Recognition of a thioredoxin family protein by a helical minibinder

The surface that the binder covers on this bacterial thioredoxin family protein is made largely of loops, bordered by short stretches of helix. It offers methionine side chains for nonpolar packing and exposed backbone for hydrogen bonding.

Target sequence: MGLFEKKQENKAEVKAGNVLTIKVLGSGCKNCRMLLQNTRDAVSVMNLPAEIEYITDMQEIAKYGVMSMPALVVGEQVVSMGKVLKASEIQKLLNK

Starting binder sequence: QNLEKFMKLSIEELELLLERHGRGLEDMARNGESEEGYSEEYYRDNYDFYKELAEALKKKLAQ

Folding the sequences together gives this model.
Amino acid sequence: MGLFEKKQENKAEVKAGNVLTIKVLGSGCKNCRMLLQNTRDAVSVMNLPAEIEYITDMQEIAKYGVMSMPALVVGEQVVSMGKVLKASEIQKLLNK
Amino acid sequence: QNLEKFMKLSIEELELLLERHGRGLEDMARNGESEEGYSEEYYRDNYDFYKELAEALKKKLAQ
């Protein structure tokens, strides 16, 4: 949190068009939906300006090069695959 | 359950996904033996996904 002086001073990080993009890649299974819900919960608790997408189209998923699902993508980077992160774990990833 | 979605993929896309996710299963199995591995449930989900990809490829090759 030392990176944030005040919300107004840090608007550049969340300015229009540059809202944090979070993607959940999944086959539609129960664990994939659980990761999605945990991601929504984490973003809500943090009051983070983020767009969360749930992607199940395999042509789209293939572009990320993941080797297992569900997977979590923050910005353009795959940060987890093959497991269901808890909301608290996702919060830690998003606070980096 | 994903067979319809997989049948929309090309043979080349299916082969790429099979190679990629097969490697993922190998990594999961290796890590499980080291006690730092993935859960058995996550392995099973990914194994089922892999099998559906293989079935889709087999079906497309038979066309």

Nothing here comes from an assay, and every structure and effect on binding is a model's prediction. Each trial alters the binder and is compared with the baseline, the best design up to that point.

Should K5→R/M28→I be made, predicted recognition of the target deteriorates sharply. Binder K5, in the first helix, only grazes target T56, and binder M28, in the second, grazes target S68 and G82. The variant has no reliable pose, a result these marginal contacts do not explain.

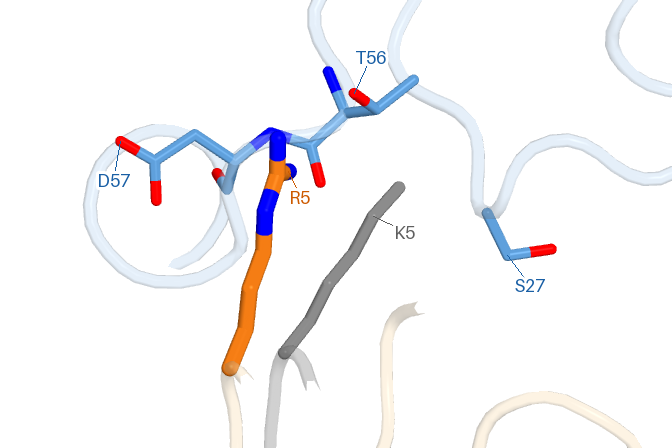
K5→R overlaid on the earlier pose near target S27, T56 and D57, with the old side chain gray, the new one orange and target residues blue. Each close-up shows one of several predicted models, with close polar atoms joined by dashes; the text goes by what most predictions agree on, which may be fewer bonds.

E41→K/N46→M gives what is likely a much poorer binder, with no dependable placement. In the baseline's third helix, N46 rests on target S68 and hydrogen bonds to the backbone of target M69, while E41 skims target N31. Methionine lacks the amide for that bond, a plausible cause, although the charge reversal may contribute.

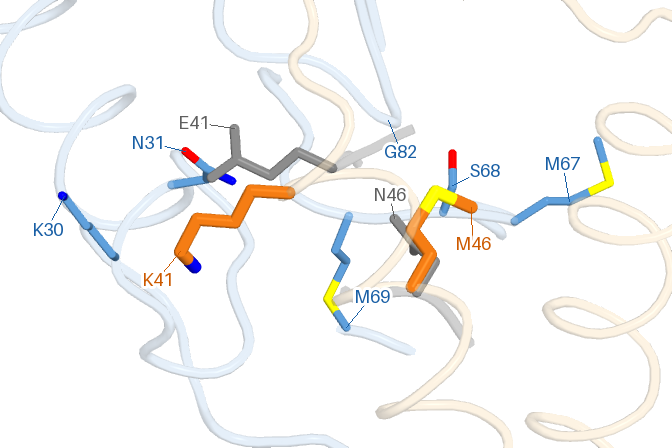
N46→M/E41→K overlaid on the earlier pose near target N31, S68 and M69.

With L9→M, the binder is predicted to underperform the baseline by a wide margin. Binder L9, in the loop after the first helix, lies against target M58 and Q59. Methionine is similarly nonpolar, so the old contacts give little reason for the loss of a credible pose.

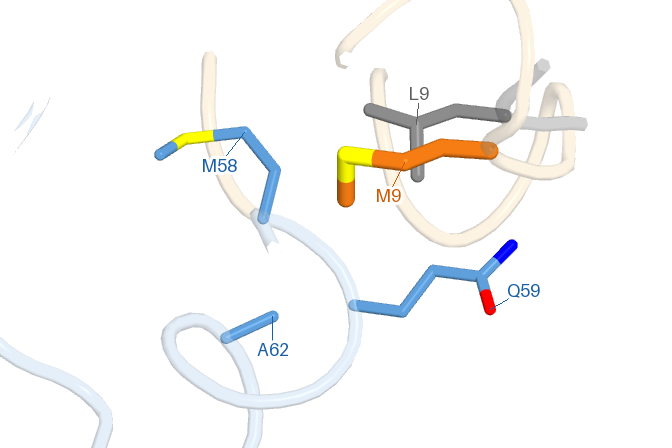
L9→M beside target M58, Q59 and A62.

Here K5→Q is examined, and predicted binding is enhanced. Where lysine only brushed target T56, glutamine packs against target M58 and hydrogen bonds to its backbone. The neutral amide appears to suit this exposed main chain, enough to offset the packing lost by binder L9 on target M58 and by binder H21 on target S68 and M69. Q5 enters the baseline.

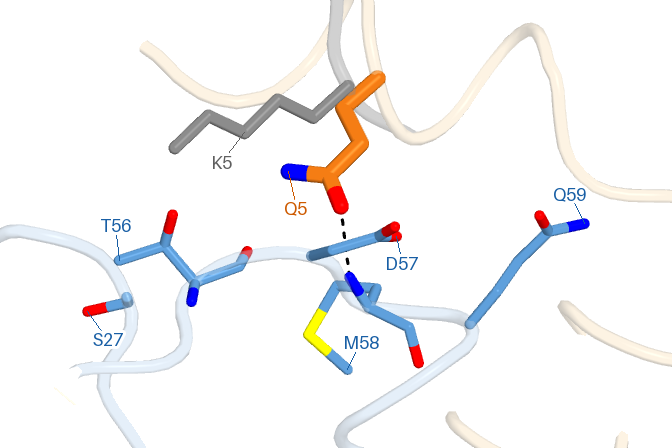
K5→Q beside target T56, D57, M58 and Q59.

Assuming the binder acquires N2→V/E13→R/Y42→R/N46→S, the complex is expected to be far less stable. Binder N2 and E13 have only glancing contacts, but Y42 covers target N31 and G82 through V84, and N46 bonds to the target backbone. No convincing pose remains. Serine may be too short for that bond, and arginine may be unwelcome beside target K83.

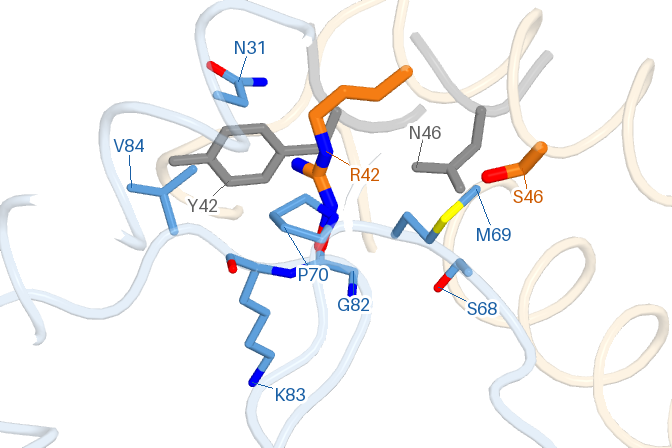
Y42→R/N46→S near target N31, S68, M69, K83 and V84.

Should E13→F/R20→Y be introduced, modelled recognition falls steeply and the pose becomes uncertain. Both sites are in the binder's second helix, where E13 skims target Q59 and R20 lies along target G65 through M67, bonding to the backbone of A62. Rigid rings may fit poorly in place of these flexible chains.

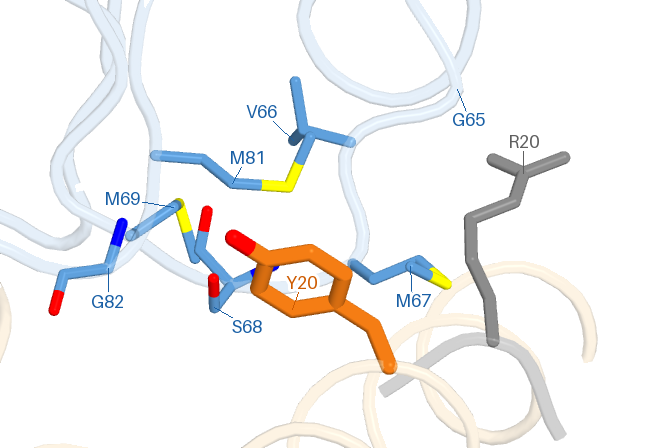
R20→Y overlaid on the earlier pose near target G65, V66 and M67.

L9→M/Y38→M yields a likely better binder. Binder L9 packs only on target Q59 in this baseline, whereas M9 also reaches M58. Neither residue at binder loop position 38 holds a steady contact. Binder Y42 gains a hydrogen bond to the backbone of target V84, while binder L17 and M28 lose packing on target M58 and G82, respectively. Both substitutions are kept. Since L9→M alone fared badly earlier, its value seems to depend on Q5, M38 or both.

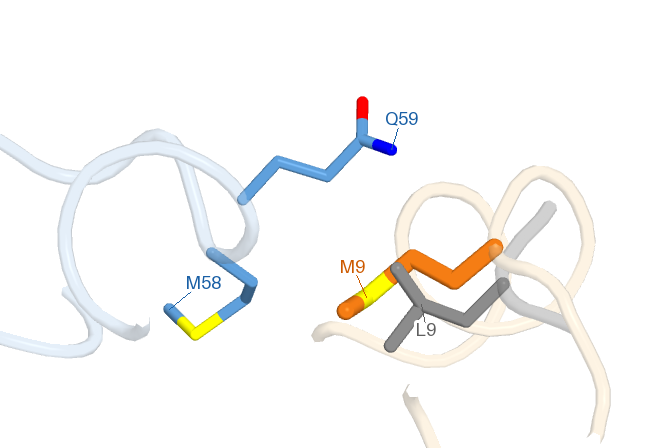
L9→M beside target M58 and Q59.

With R20→L/E36→P, the binder is computed to fall far below the baseline and cannot be placed with confidence. Leucine cannot make the hydrogen bond from binder R20 to the backbone of target A62, and proline restricts a binder loop at a site with no steady contact. Either change could matter in this setting.

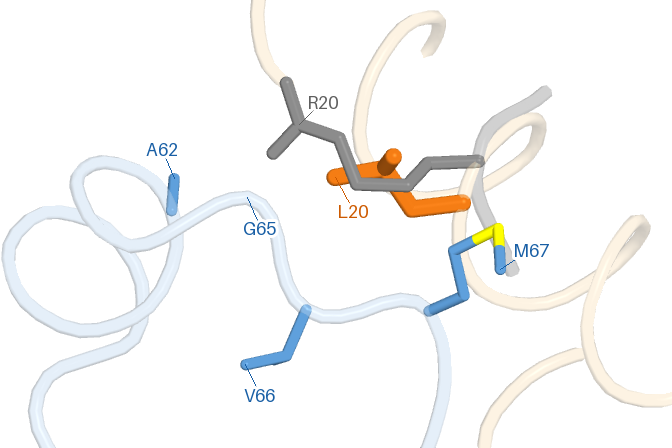
R20→L overlaid on the earlier pose near target A62, G65 and M67.

Here N2→P/R20→L/E36→P/Y42→V is examined, and predicted binding improves. Binder L20 gives up the bond to target A62 but still packs on G65 and M67. The smaller binder V42 keeps target N31 and G82 while releasing K83 and V84, which the binder's loop now engages: E35 meets target K83, and G37 forms a backbone-to-backbone hydrogen bond with target V84. Binder P36 touches the target lightly, and P2 has no lasting contact.

All these substitutions are carried forward. Adding N2→P/Y42→V rescues the pair from the preceding trial, perhaps because removing the tyrosine ring makes room for the loop.

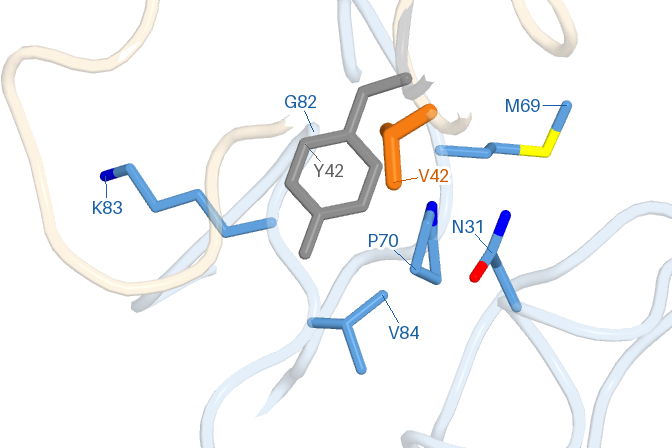
Y42→V beside target N31, G82, K83 and V84.

Assuming F6→E/D27→Y/E41→Y/D45→A, the modelled complex is much less stable, with no trustworthy pose. Binder F6 packs on target M58, binder D27 grazes target M67, and binder E41 and D45 meet target N31, the latter through a hydrogen bond. Placing a charge against methionine and removing that bond are both plausible costs.

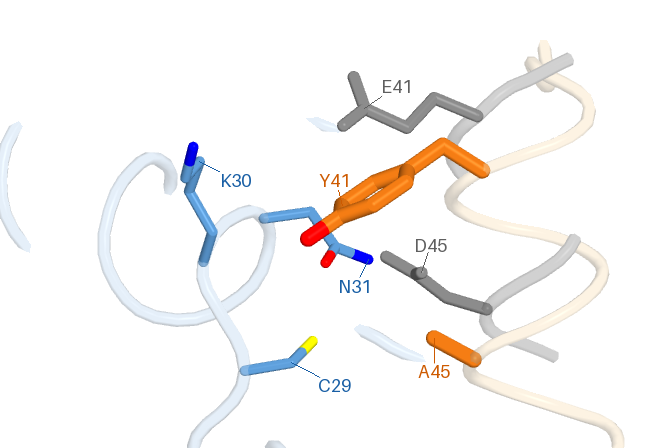
E41→Y/D45→A near target C29, K30 and N31.

Should Q5→E/E35→A/M38→R/F49→L be made, recognition is predicted to deteriorate greatly. Binder E5 loses glutamine's bonds to the backbone of target T56 and M58, plausibly because a carboxylate cannot donate hydrogen bonds. Binder A35 forfeits a salt bridge with target K83, and binder L49 keeps target M69 but lets go of M58. Binder R38 trades packing on target K83 for a bond to the backbone of G82, apparently too little compensation.

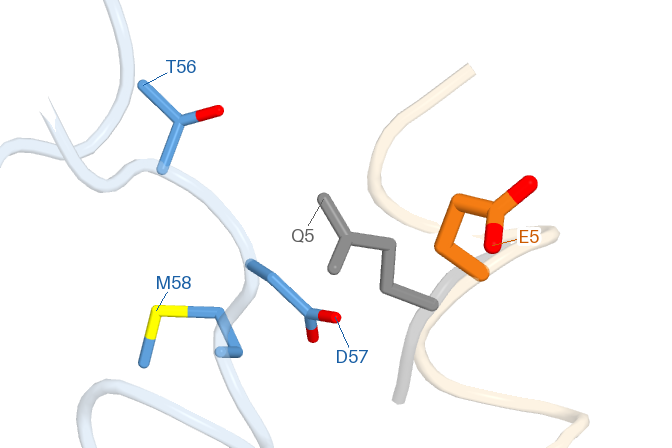
Q5→E beside target T56, D57 and M58.

L20→M/G24→M/P36→A/E41→D makes a binder that is likely far poorer. Binder M20 preserves leucine's contacts, and M24 adds packing on target M67 and S68, but the shorter D41 scarcely reaches target N31. Although binder A36 makes a backbone hydrogen bond to target K83, the loop loses both the E35 salt bridge and the G37 bond. Proline may have helped hold it in a useful shape.

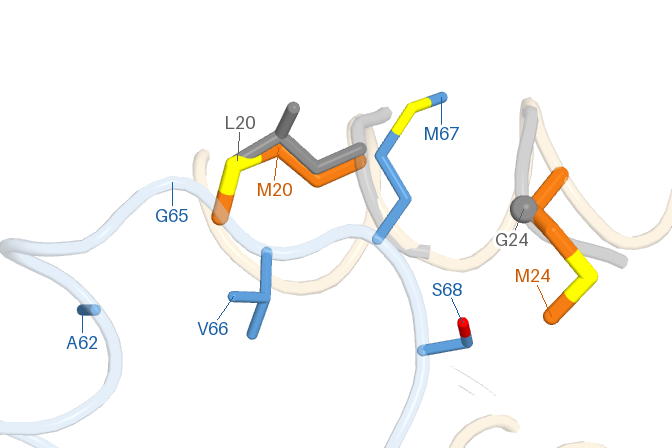
L20→M/G24→M beside target G65, M67 and S68.

With D27→I/G37→F/V42→M/N46→S, the binder is expected to trail the baseline badly, and it adopts a different pose. Binder I27 now packs on target G82, while M42 retains only target N31. Binder F37 and S46 no longer bond to the backbone of target V84 and M69, respectively, and losing these anchors may explain the shift.

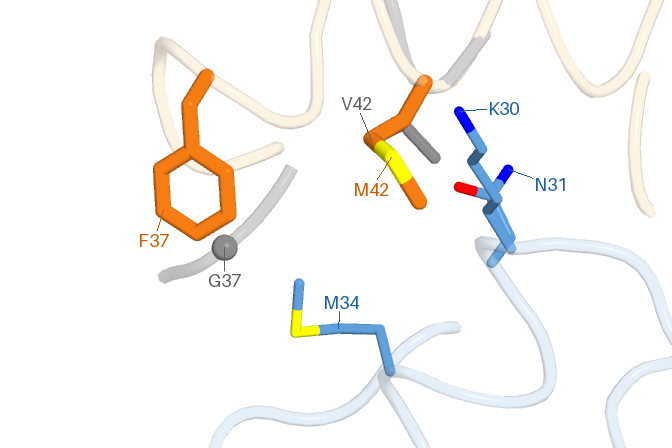
V42→M/G37→F near target K30, N31 and M34, with the old binder overlaid on the new pose.

Here L17→Q/L20→Q/M28→L/M38→L is examined, and predicted binding is diminished. Binder Q17 still meets target A62, but Q20 loses target M67, suggesting that a polar amide suits this patch less well than leucine. Binder L28 packs on target S68 and G82, and L38 moves from target K83 to V84. The binder also loses its salt bridge and the packing of M9 on target M58.

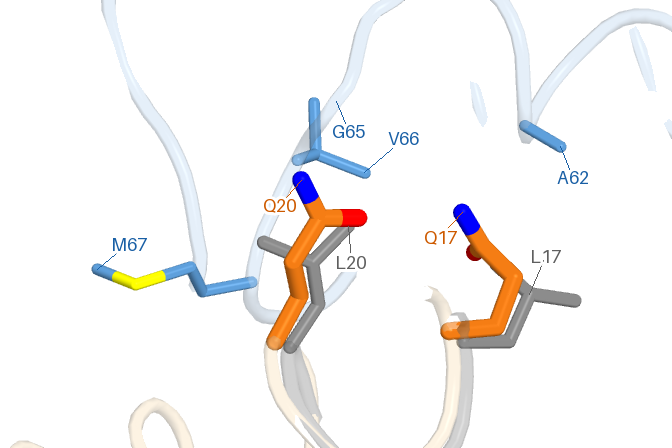
L20→Q/L17→Q beside target A62, G65 and M67.

Assuming the binder takes on Q5→K/G24→H/E41→N/N46→V, the complex is computed to be far less stable, and its pose changes. Binder K5 bonds to target Q59 instead of the T56 and M58 backbone, while binder H24 bonds to target S27 and packs on C29 and M69. Binder N41 leaves target N31, and V46 leaves target S68 and M69. The new contacts seem a poor exchange for the old.

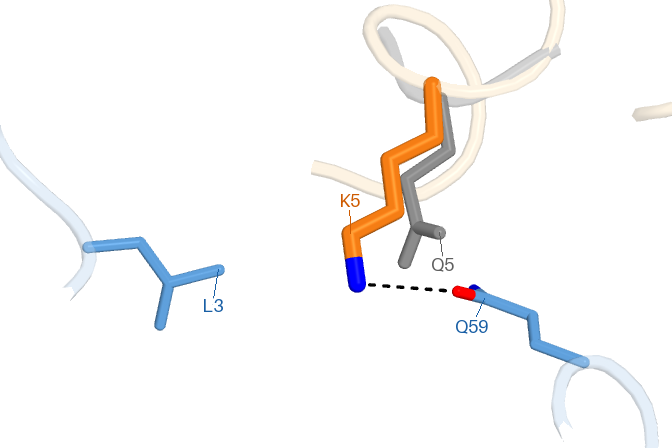
Q5→K near target L3 and Q59, with the old binder overlaid on the new pose.

Should L17→M/D27→Y/K51→E/K59→R be made, predicted recognition improves. Binder M17 packs on target A62 as leucine did, and binder Y27 gives up a faint contact with target M67. Binder positions 51 and 59, in the third helix, have no steady target contact before or after. The contacts do not explain the gain, and the whole set joins the baseline.

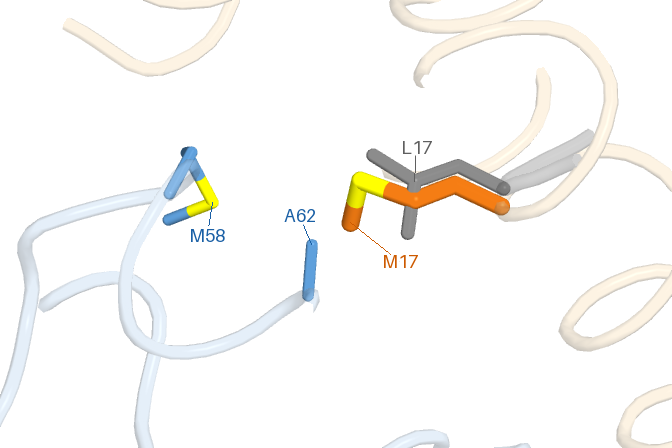
L17→M beside target M58 and A62.

G24→Y/G37→A/E41→D/F49→H produces a likely much poorer binder with no settled pose. The substitutions enlarge binder G24 next to target M67 and G37 next to target V84, and shorten E41 at target N31. They also put a polar ring where binder F49 lies on target M58 and M69. Crowding and weaker nonpolar packing may both contribute.

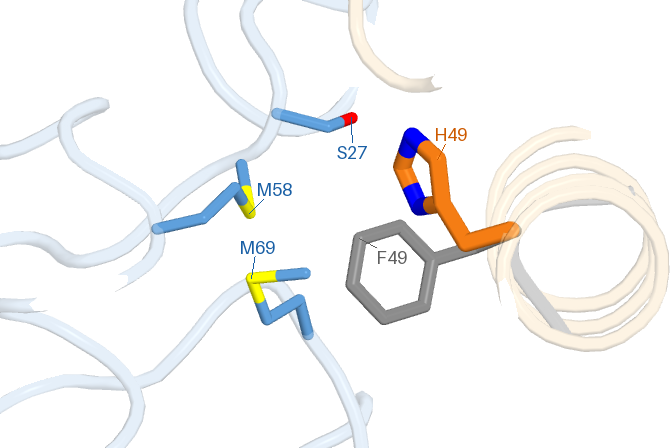
F49→H overlaid on the earlier pose near target S27, M58 and M69.

With N46→F, the binder is predicted to underperform severely, and no reliable pose is found. Asparagine packs on target S68 and bonds to the backbone of M69, whereas phenylalanine is bulkier and has no polar group to offer. Made alone, this substitution is the clearest evidence that the site favors a compact amide.

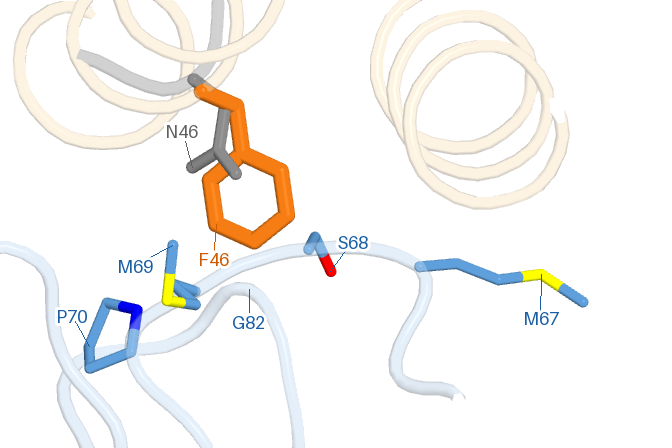
N46→F overlaid on the earlier pose near target S68, M69 and P70.

Here E13→N/G24→Q/G37→Q/V42→G is examined, and modelled binding is greatly diminished, leaving the pose in doubt. In the baseline, binder E13 hydrogen bonds to target Q59, both glycines approach the target, and binder V42 packs on target N31 and G82. Shortening the glutamate, enlarging the glycines or removing valine's side chain could each disturb the fit.

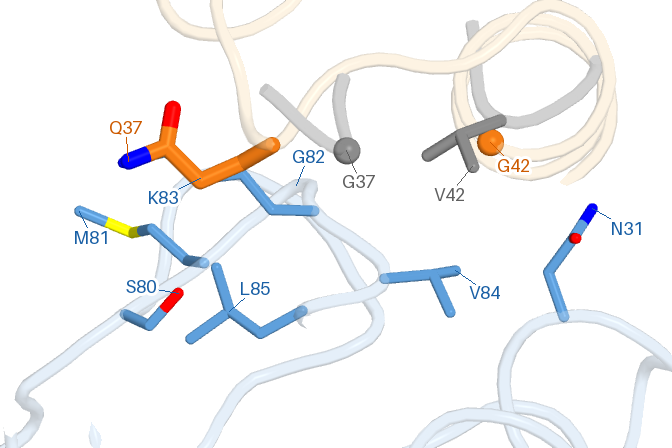
G37→Q/V42→G overlaid on the earlier pose near target N31, G82 and V84.

The best design overall is the baseline reached with L17→M/D27→Y/K51→E/K59→R. It is predicted to bind far better than the starting design, and its interface is modelled with confidence.

Final binder sequence: QPLEQFMKMSIEELELMLELHGRGLEYMARNGESEPGMSEEVYRDNYDFYEELAEALKRKLAQ

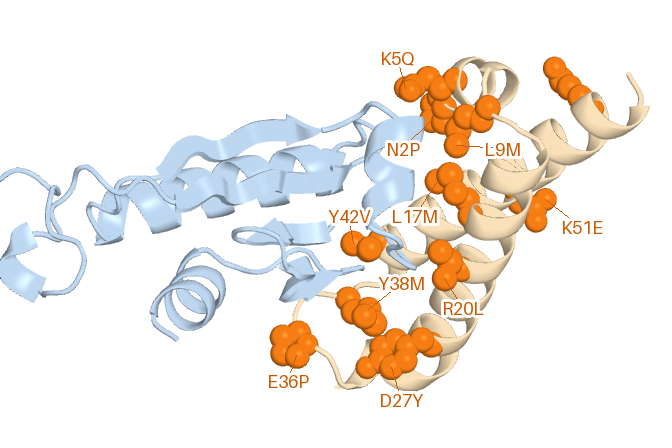
The final complex, with the target pale blue, the binder pale orange and side chains that differ from the start shown as orange spheres.

The predictions favor a binder that covers the target's methionines with nonpolar side chains: F6, M9 and F49 on target M58, F49 also on target M69, and L20 on target M67, where binder H21 and R23 add packing. Polar groups are favored where they meet a specific partner. Binder Q5, H21 and N46 bond to the target backbone, while binder E13, D45 and E35 pair with target Q59, N31 and K83, respectively. A compact valine at binder position 42 accompanies a loop in which P36 precedes G37 and the glycine's backbone bonds to target V84.

The predictions disfavor replacing binder N46, putting a charge at position 5, enlarging G24 or G37, and giving up F49 or the E35 salt bridge. Most of these cautions come from grouped substitutions, so the evidence is firmest for Q5 and N46, where substitutions were made singly. Elsewhere a residue is best judged together with the rest of the binder, since the same substitution can be predicted to lose in one setting and be part of a gain in another.